Biochemist: A histidine sits on a helix of this gammaproteobacterial toxin, near the N-terminal strand, at the site our nanobody addresses.

The toxin target: MARYKLSELAEEDLRLISAKTIEKWGLSQAKKYVSLLHETMIQIATTPTLGRNRPELFETARSFPAQKHIVYYWQTEAGIEVARILHQRMDVLIAFE

The starting nanobody: QVQLQESGGGLVQAGDSLRLSCAASGRTFSFNYMGWFRQAPGKEREFVAASAEVNIYADSVKGRFTISRNNAKNTVYLQMNSLKPEDTAVYYCVATIMEREPGSNSFYFDIYWGQGTQVTVSS

Predicted structure:
């Protein structure tokens, strides 16, 4: 059994993604998009080494693309913890400060 | 505690159809997500289809595969039409449950996998 946990910031990221997608493409598309993000998080929770090492962000950081976003996470004993879910065009160093 | 049991796999010819079923047992919950992944020899497990708030599909199976769900029975079905040799894989059922961490606003998703059912499509 594996699991993934959303940090408070990742929960906020997901809320903003959902709200923006609803505004631009409607509720049905937002549900589809969020489900595809959940799908990707299942993949990386099952095989945490799929993501690229990102030590410039923090020592155990990894990243993996999900749709038009990138999931930033670290491996835990039971799976992963998601630090952020950021748009692929965002400057990640600014977002992590 | 939660067990997922797949059924309906087998050996078929290209162009045939199969229907997979996956039943959850152990306790009665409303899963926020039930779906299917598959793994071909030498490849990573890949997404096929899922039933959540809406149905989603991998591009490689759109128009050929249809997912459906019976929440009362905690069962998900995958109707696979127009099967191709490249659909040959072990098909795994997956389901998730959202959990709240006690004493916190954080939540996590527990991920349950079935043991898999073999689908083989001969040319």
């Amino acid at each position: 059994m594996a699991r993934y946990k959303l940090s408070e910031l990742a929960e906020e990221d997901l809320r903003l993604i959902s709200a923006k997608t609803i505004e631009k493409w409607g509720l049905s598309q937002a549900k589809k998009y969020v489900s595809l993000l959940h799908e990707t998080m299942i993949q990386i929770a099952t095989t945490p080494t799929l993501g690229r090492n990102r030590p410039e962000l923090f020592e155990t950081a990894r990243s993996f693309p999900a749709q038009k976003h990138i999931v930033y996470y670290w491996q835990t004993e039971a799976g992963i913890e998601v630090a952020r879910i950021l748009h692929q065009r965002m400057d990640v160093l600014i977002a992590f400060e | 505690q939660v067990q997922l049991q797949e059924s309906g796999g087998g050996l078929v010819q290209a162009g045939d159809s199969l229907r997979l079923s996956c039943a959850a047992s152990g306790r009665t919950f409303s899963f926020n997500y039930m779906g299917w992944f598959r793994q071909a020899p030498g490849k990573e497990r890949e997404f096929v289809a899922a039933s959540a708030e809406v149905n989603i599909y991998a591009d490689s199976v759109k128009g050929r595969f249809t997912i459906s769900r019976n929440n009362a029975k905690n069962t998900v079905y995958l109707q696979m039409n127009s099967l191709k040799p490249e659909d040959t894989a072990v098909y795994y059922c997956v389901a998730t449950i959202m959990e709240r961490e006690p004493g916190s606003n954080s939540f996590y998703f527990d991920i349950y996998w079935g043991q898999g059912t073999q689908v083989t499509v001969s040319s």

Structural biologist: That is toxin His38. Every structure and effect here is predicted, and none rests on a binding measurement. Numbering runs sequentially along each chain, without an antibody scheme. Initially, the nanobody's CDR3 pairs backbone to backbone with toxin Ala2, Tyr4 and Leu6, while CDR1, CDR2 and the framework meet the helix. Replacements are always in the nanobody, and each mutant is compared with the baseline, the best design so far.

Biochemist: What does Tyr33Trp + Thr96Leu do?

Structural biologist: It is predicted to be very damaging. Tyr33 in CDR1 and Thr96 in CDR3 both lie against toxin His38 and Ile42, with Thr96 hydrogen-bonding to the histidine. The mutant has no reliable pose, perhaps because two larger side chains crowd one spot.

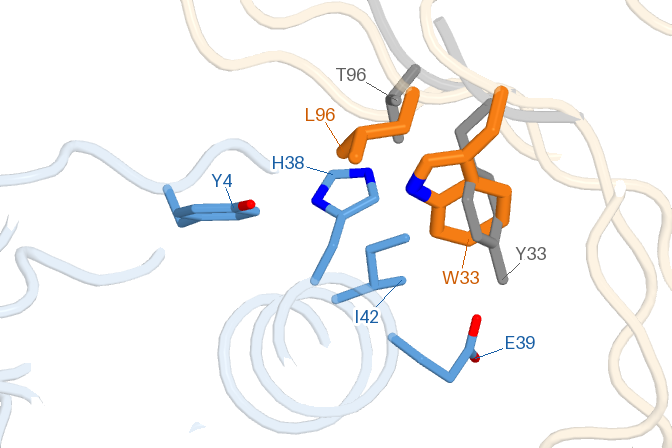
Tyr33Trp + Thr96Leu overlaid on the earlier pose near toxin His38 and Ile42, with old side chains gray, new ones orange and target residues blue. Here and below, any dashes link polar atoms that lie close in one sampled model; the discussion ignores those that don't recur across predictions.

Biochemist: And Tyr33Asp + Glu53Met + Val54Ile + Phe107Trp?

Structural biologist: That ranks far lower, with no dependable placement. Originally, CDR2's Glu53 and Val54 touch toxin Lys31, and CDR3's Phe107 meets toxin Leu6 and Glu11. Aspartate might suit the greasy toxin Ile42 poorly, but any of the replacements could be responsible.

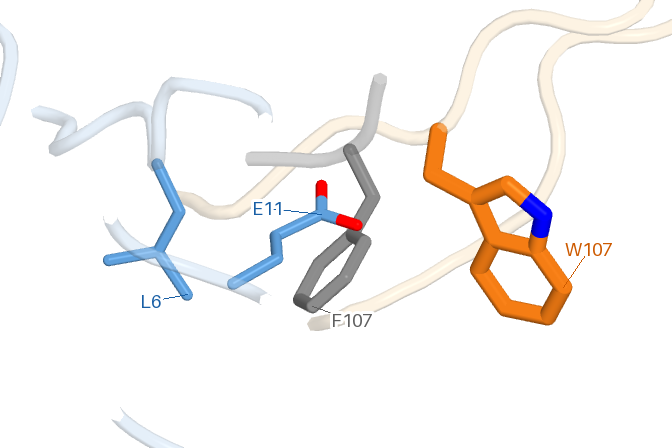
Phe107Trp overlaid on the earlier pose beside toxin Leu6 and Glu11.

Biochemist: What about Ile56Val + Phe109Tyr?

Structural biologist: Predicted binding is improved, and this becomes the baseline. Val56 in CDR2 keeps isoleucine's contacts with toxin Lys32, Ser35 and Leu36. Tyr109 in CDR3 retains the backbone bond to toxin Tyr4 and the packing on Tyr4 and His38, and also reaches toxin Leu6. Nanobody Ile111 gains contact with Tyr4, although Tyr33 and Thr96 lose interactions with His38. Snugger strand packing may explain the gain, but neither replacement is isolated.

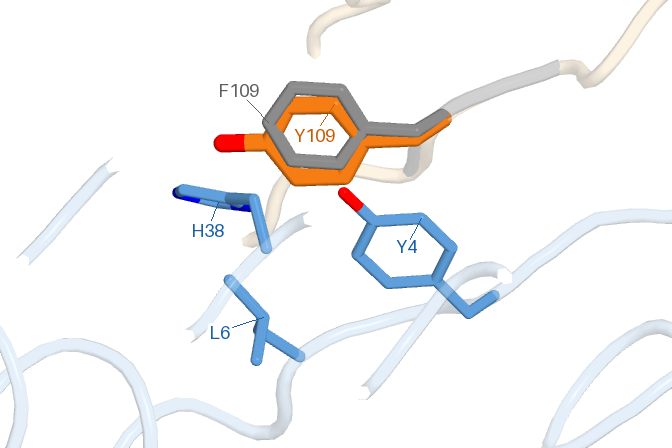
Phe109Tyr among toxin Tyr4, Leu6 and His38.

Biochemist: How does Asn105His + Tyr112Met fare?

Structural biologist: Predicted affinity is lower. Both positions are in CDR3: 105 only grazes the toxin before and after, and Met112 rests on toxin Met1 as tyrosine does. The contacts leave the drop unexplained.

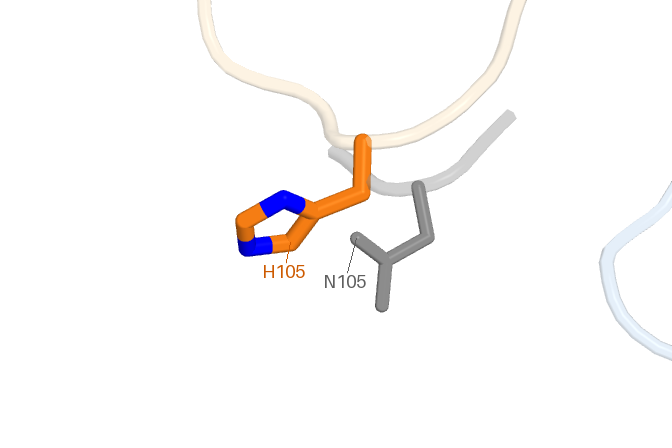
Asn105His, with no toxin residue close enough to draw.

Biochemist: And Val56Pro + Ser106Leu?

Structural biologist: It ranks lower. Leu106 in CDR3 settles against toxin Glu8, which serine only brushes, and nanobody Glu53 gains a salt bridge to toxin Lys31. However, Pro56 loses toxin Ser35 and nanobody Val54 leaves Lys31. Proline's constrained backbone may distort CDR2.

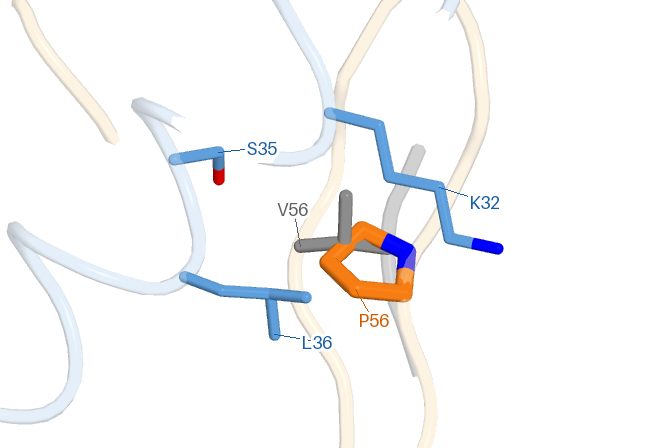
Val56Pro beside toxin Lys32, Ser35 and Leu36.

Biochemist: What happens with Ser104Tyr + Tyr109Phe?

Structural biologist: Predicted binding is sharply reduced. CDR3 position 104 makes no lasting toxin contact either way, and Phe109 keeps tyrosine's partners. Nanobody Ile111 loses toxin Tyr4, which hardly accounts for so large a fall.

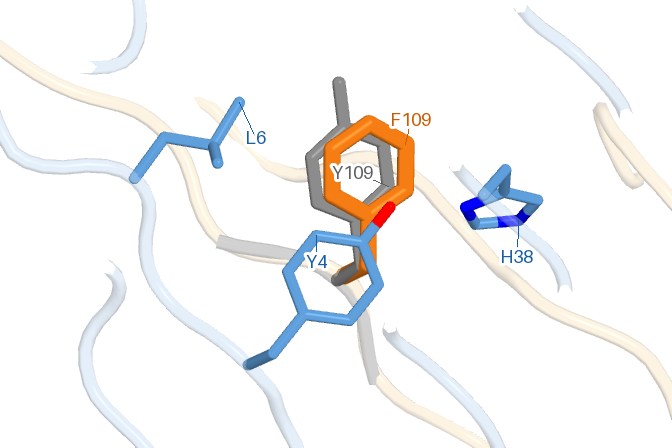
Tyr109Phe among toxin Tyr4, Leu6 and His38.

Biochemist: And with Ala50Ser + Asn105Arg?

Structural biologist: The pair is predicted to be tolerated, and the baseline stays. In CDR2, Ser50's hydroxyl turns a glancing contact with toxin Glu39 into a hydrogen bond, while nanobody Val56 loses toxin Ser35. Arg105 merely skims toxin Glu11, forming no salt bridge.

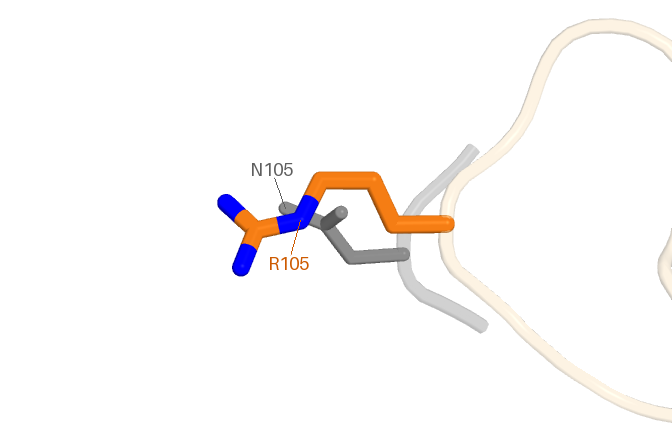
Asn105Arg, with no toxin residue within drawing range.

Biochemist: What about Val54Leu + Phe107Asp?

Structural biologist: Predicted binding is essentially unchanged, so neither is kept. Leu54 adds toxin Ser28 to its contacts with Lys31 and Lys32. Asp107 trades packing on toxin Glu11 for an unfavorable like charge, yet keeps its backbone bonds to toxin Leu6 and Glu11. This position may work largely through its backbone.

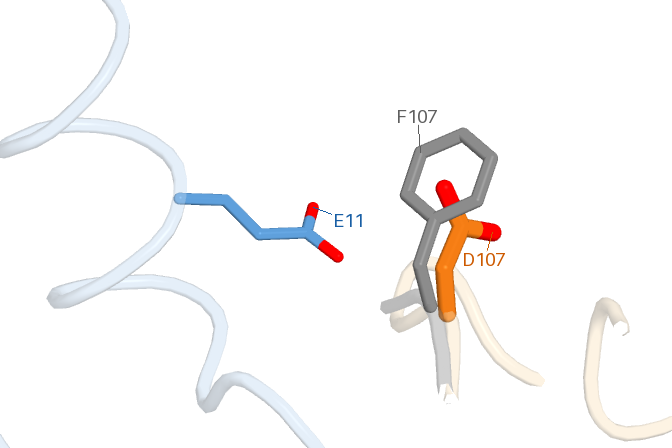
Phe107Asp beside toxin Glu11.

Biochemist: How about Glu101Arg + Asn105Ser + Tyr109Phe + Ile111Val?

Structural biologist: That is predicted to be damaging. CDR3's Glu101 forms a salt bridge with toxin Lys5, whereas arginine gives that up and puts positive charge near toxin Arg3, a plausible cost. Ser105 gains a hydrogen bond to toxin Glu8, Phe109 keeps its partners, and the shorter Val111 loses Arg3.

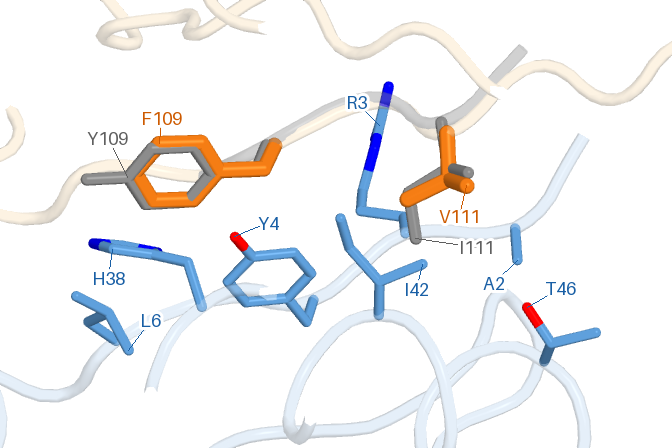
Ile111Val and Tyr109Phe with toxin Ala2, Arg3, Tyr4, His38 and Ile42.

Biochemist: And Glu53Asp + Thr96Ala + Tyr109Phe + Ile111Val?

Structural biologist: This mutant ranks lower. Asp53 still touches toxin Lys31, but Ala96 loses toxin Ile42, Phe109 loses toxin Leu6, and Val111 loses toxin Arg3. Nanobody Phe107 picks up Leu6. Every mutant restoring Phe109 has dropped, suggesting that tyrosine is preferable, although other replacements always accompany it.

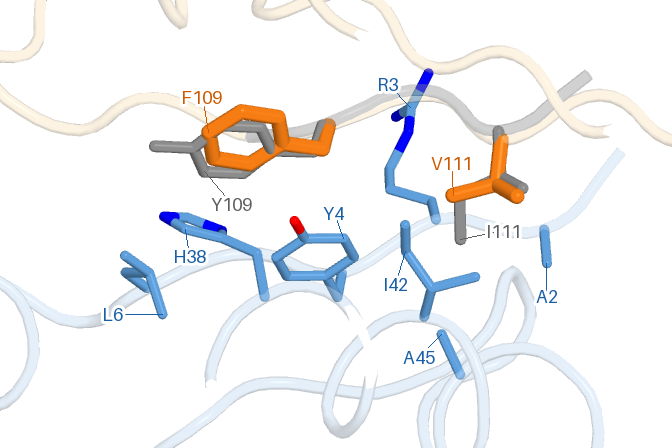
Ile111Val and Tyr109Phe near toxin Arg3, Tyr4, Leu6 and Ile42.

Biochemist: What does Tyr33Ile + Phe107Tyr give?

Structural biologist: Predicted affinity is higher, making this the baseline. Tyr33 by now only brushes toxin Ser35, whereas Ile33 lightly touches toxin His38, Glu39 and Ile42, and nanobody Ala50 closes onto Glu39. Tyr107 keeps the backbone bond to toxin Leu6 and the packing on toxin Glu11, but loses the backbone bond to Glu11. A compact hydrophobic residue at 33 may seat the helix better, though the credit cannot be divided.

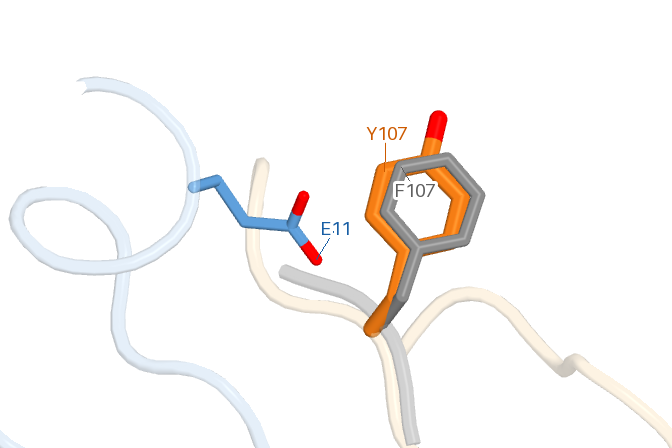
Phe107Tyr beside toxin Glu11.

Biochemist: And Phe29Ser + Ile111Val?

Structural biologist: It ranks about level, and the baseline stands. CDR1 position 29 has no persistent toxin contact as either residue. Val111 gives up toxin Arg3 but keeps the backbone bond to toxin Ala2 and the packing on toxin Ala2, Tyr4 and Ile42, so valine seems large enough. Nanobody Asp110 gains contact with toxin Met1.

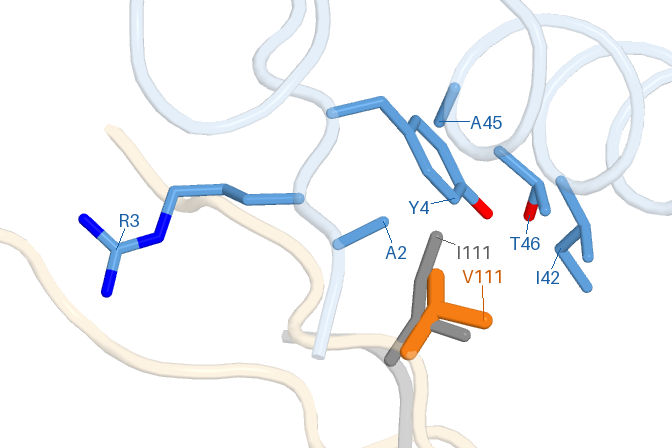
Ile111Val among toxin Ala2, Arg3, Tyr4 and Ile42.

Biochemist: What about Tyr109Ile + Asp110Gly?

Structural biologist: Predicted binding is greatly reduced, and the pose becomes uncertain. The mutant removes both the ring between toxin Tyr4, Leu6 and His38 and Asp110's salt bridge to toxin Arg3. Glycine's flexibility could also loosen the paired strand.

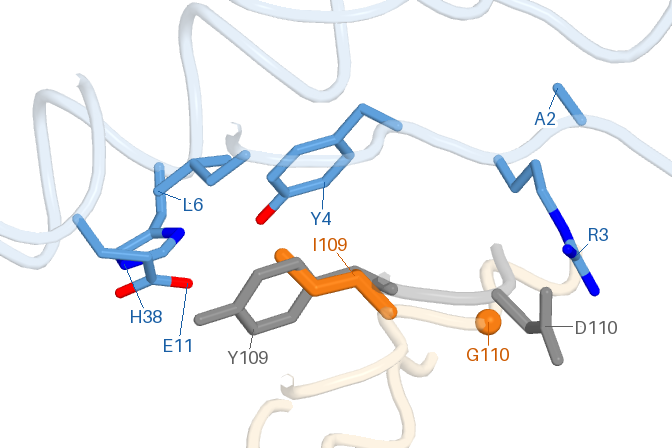
Tyr109Ile + Asp110Gly overlaid on the earlier pose near toxin Arg3, Tyr4, Leu6 and His38.

Biochemist: How does Phe29Ser + Thr96Ala + Met98Arg + Ile111Val fare?

Structural biologist: It is predicted to be advantageous and becomes the baseline. Ser29 and Val111 behave as before, and since that pair is neutral, the gain probably involves Ala96, Arg98 or both. Ala96 eases off toxin Ile42, while nanobody Ile33 now packs against toxin His38 and Ile42, perhaps using the freed space. Ala96 also appears in a lower-ranked mutant containing Tyr33, so context may matter. In CDR3, Arg98 just reaches the oppositely charged toxin Glu11, where methionine makes no steady contact. Framework Arg45 gains a backbone hydrogen bond to toxin Gln43.

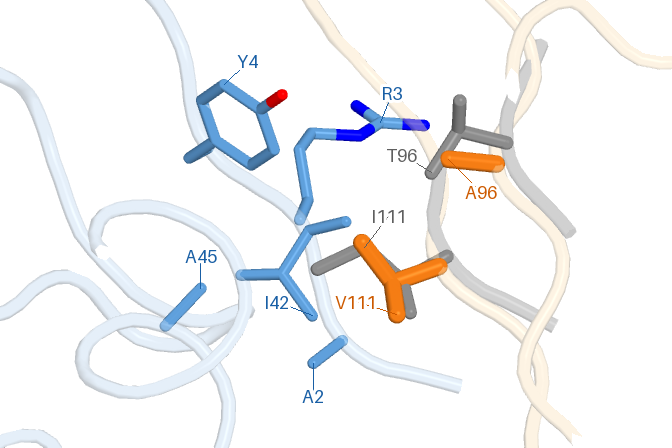
Ile111Val and Thr96Ala near toxin Ala2, Tyr4 and Ile42.

Biochemist: And Tyr109Asp + Tyr112Lys?

Structural biologist: It ranks far lower, with no trustworthy pose. Charged side chains replace the rings lying on toxin Tyr4, Leu6 and His38 and on toxin Met1. Burying aspartate at 109 would probably be costly, but lysine may contribute too.

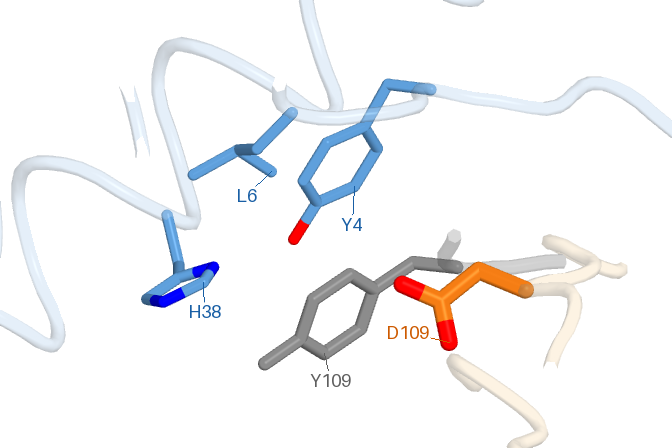
Tyr109Asp overlaid on the earlier pose among toxin Tyr4, Leu6 and His38.

Biochemist: What about Glu53Tyr + Arg98Ile + Ser106Arg + Tyr107Trp?

Structural biologist: Predicted affinity is much lower, and no convincing complex emerges. In the baseline, positions 53, 98 and 106 only skim the toxin, while Tyr107 bonds to toxin Leu6 through its backbone. Added bulk beside the strand might disturb pairing. Both Trp107 mutants lose their pose, though each carries other replacements.

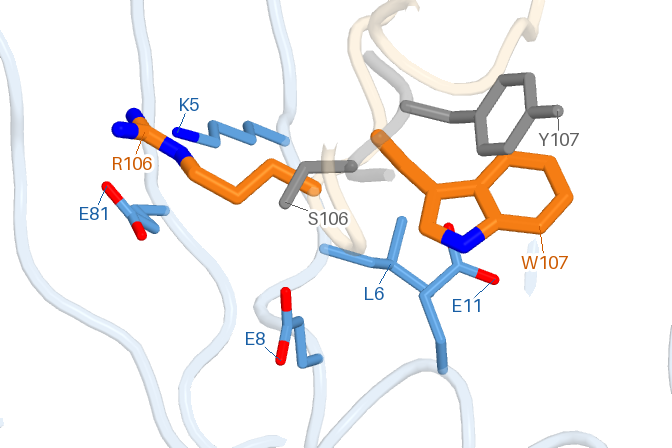
Tyr107Trp and Ser106Arg overlaid on the earlier pose near toxin Lys5, Leu6, Glu8 and Glu11.

Biochemist: And Val54Thr + Tyr108Phe?

Structural biologist: They are predicted to be tolerated, leaving the baseline in place. Thr54, shaped much like valine, still meets toxin Lys31 and Lys32. Phe108 in CDR3 lies against toxin Arg3 and Lys5 as tyrosine does, so the hydroxyl appears dispensable.

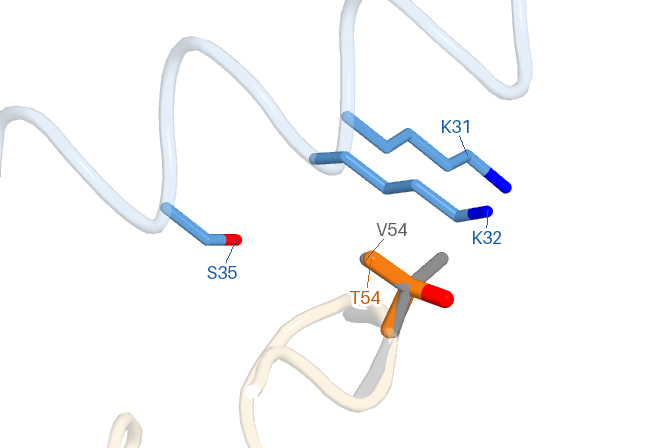
Val54Thr beside toxin Lys31, Lys32 and Ser35.

Biochemist: Which design is best overall?

Structural biologist: The one carrying Phe29Ser + Tyr33Ile + Ile56Val + Thr96Ala + Met98Arg + Phe107Tyr + Phe109Tyr + Ile111Val. It ranks far higher than the start, with a confidently predicted interface.

Its sequence: QVQLQESGGGLVQAGDSLRLSCAASGRTSSFNIMGWFRQAPGKEREFVAASAEVNVYADSVKGRFTISRNNAKNTVYLQMNSLKPEDTAVYYCVAAIREREPGSNSYYYDVYWGQGTQVTVSS

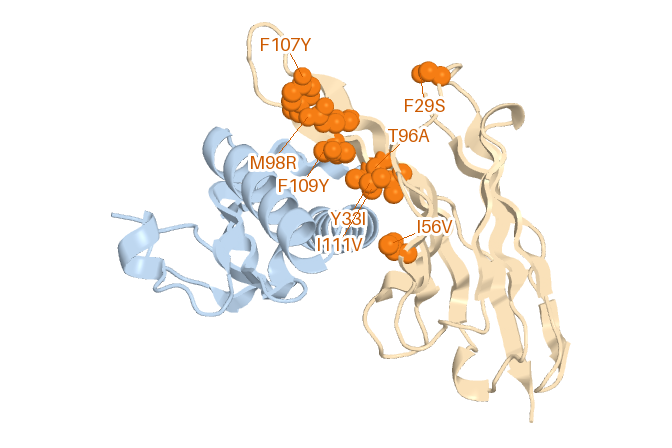
The final complex, with toxin pale blue, nanobody pale orange and side chains differing from the start as orange spheres.

Biochemist: So what does this toxin want from a binder?

Structural biologist: The predictions favor a CDR3 strand whose positions 107, 109 and 111 pair with toxin Leu6, Tyr4 and Ala2. They favor tyrosine at 109, valine or isoleucine at 111, rings at 108 and 112, and acidic residues at 101 and 110 facing toxin Lys5 and Arg3. Against the toxin helix, they favor compact nonpolar residues: Ile33 with Ala96 near toxin His38 and Ile42, and Val56 near toxin Leu36. Framework Phe37, Phe47 and Trp113 cover more of that helix, while position 54 is permissive.

With the caveat that replacements always come in combination, the predictions disfavor losing the ring at 109, extra bulk at 33 and 96, tryptophan at 107, proline at 56, and giving up either salt bridge to the toxin's strand.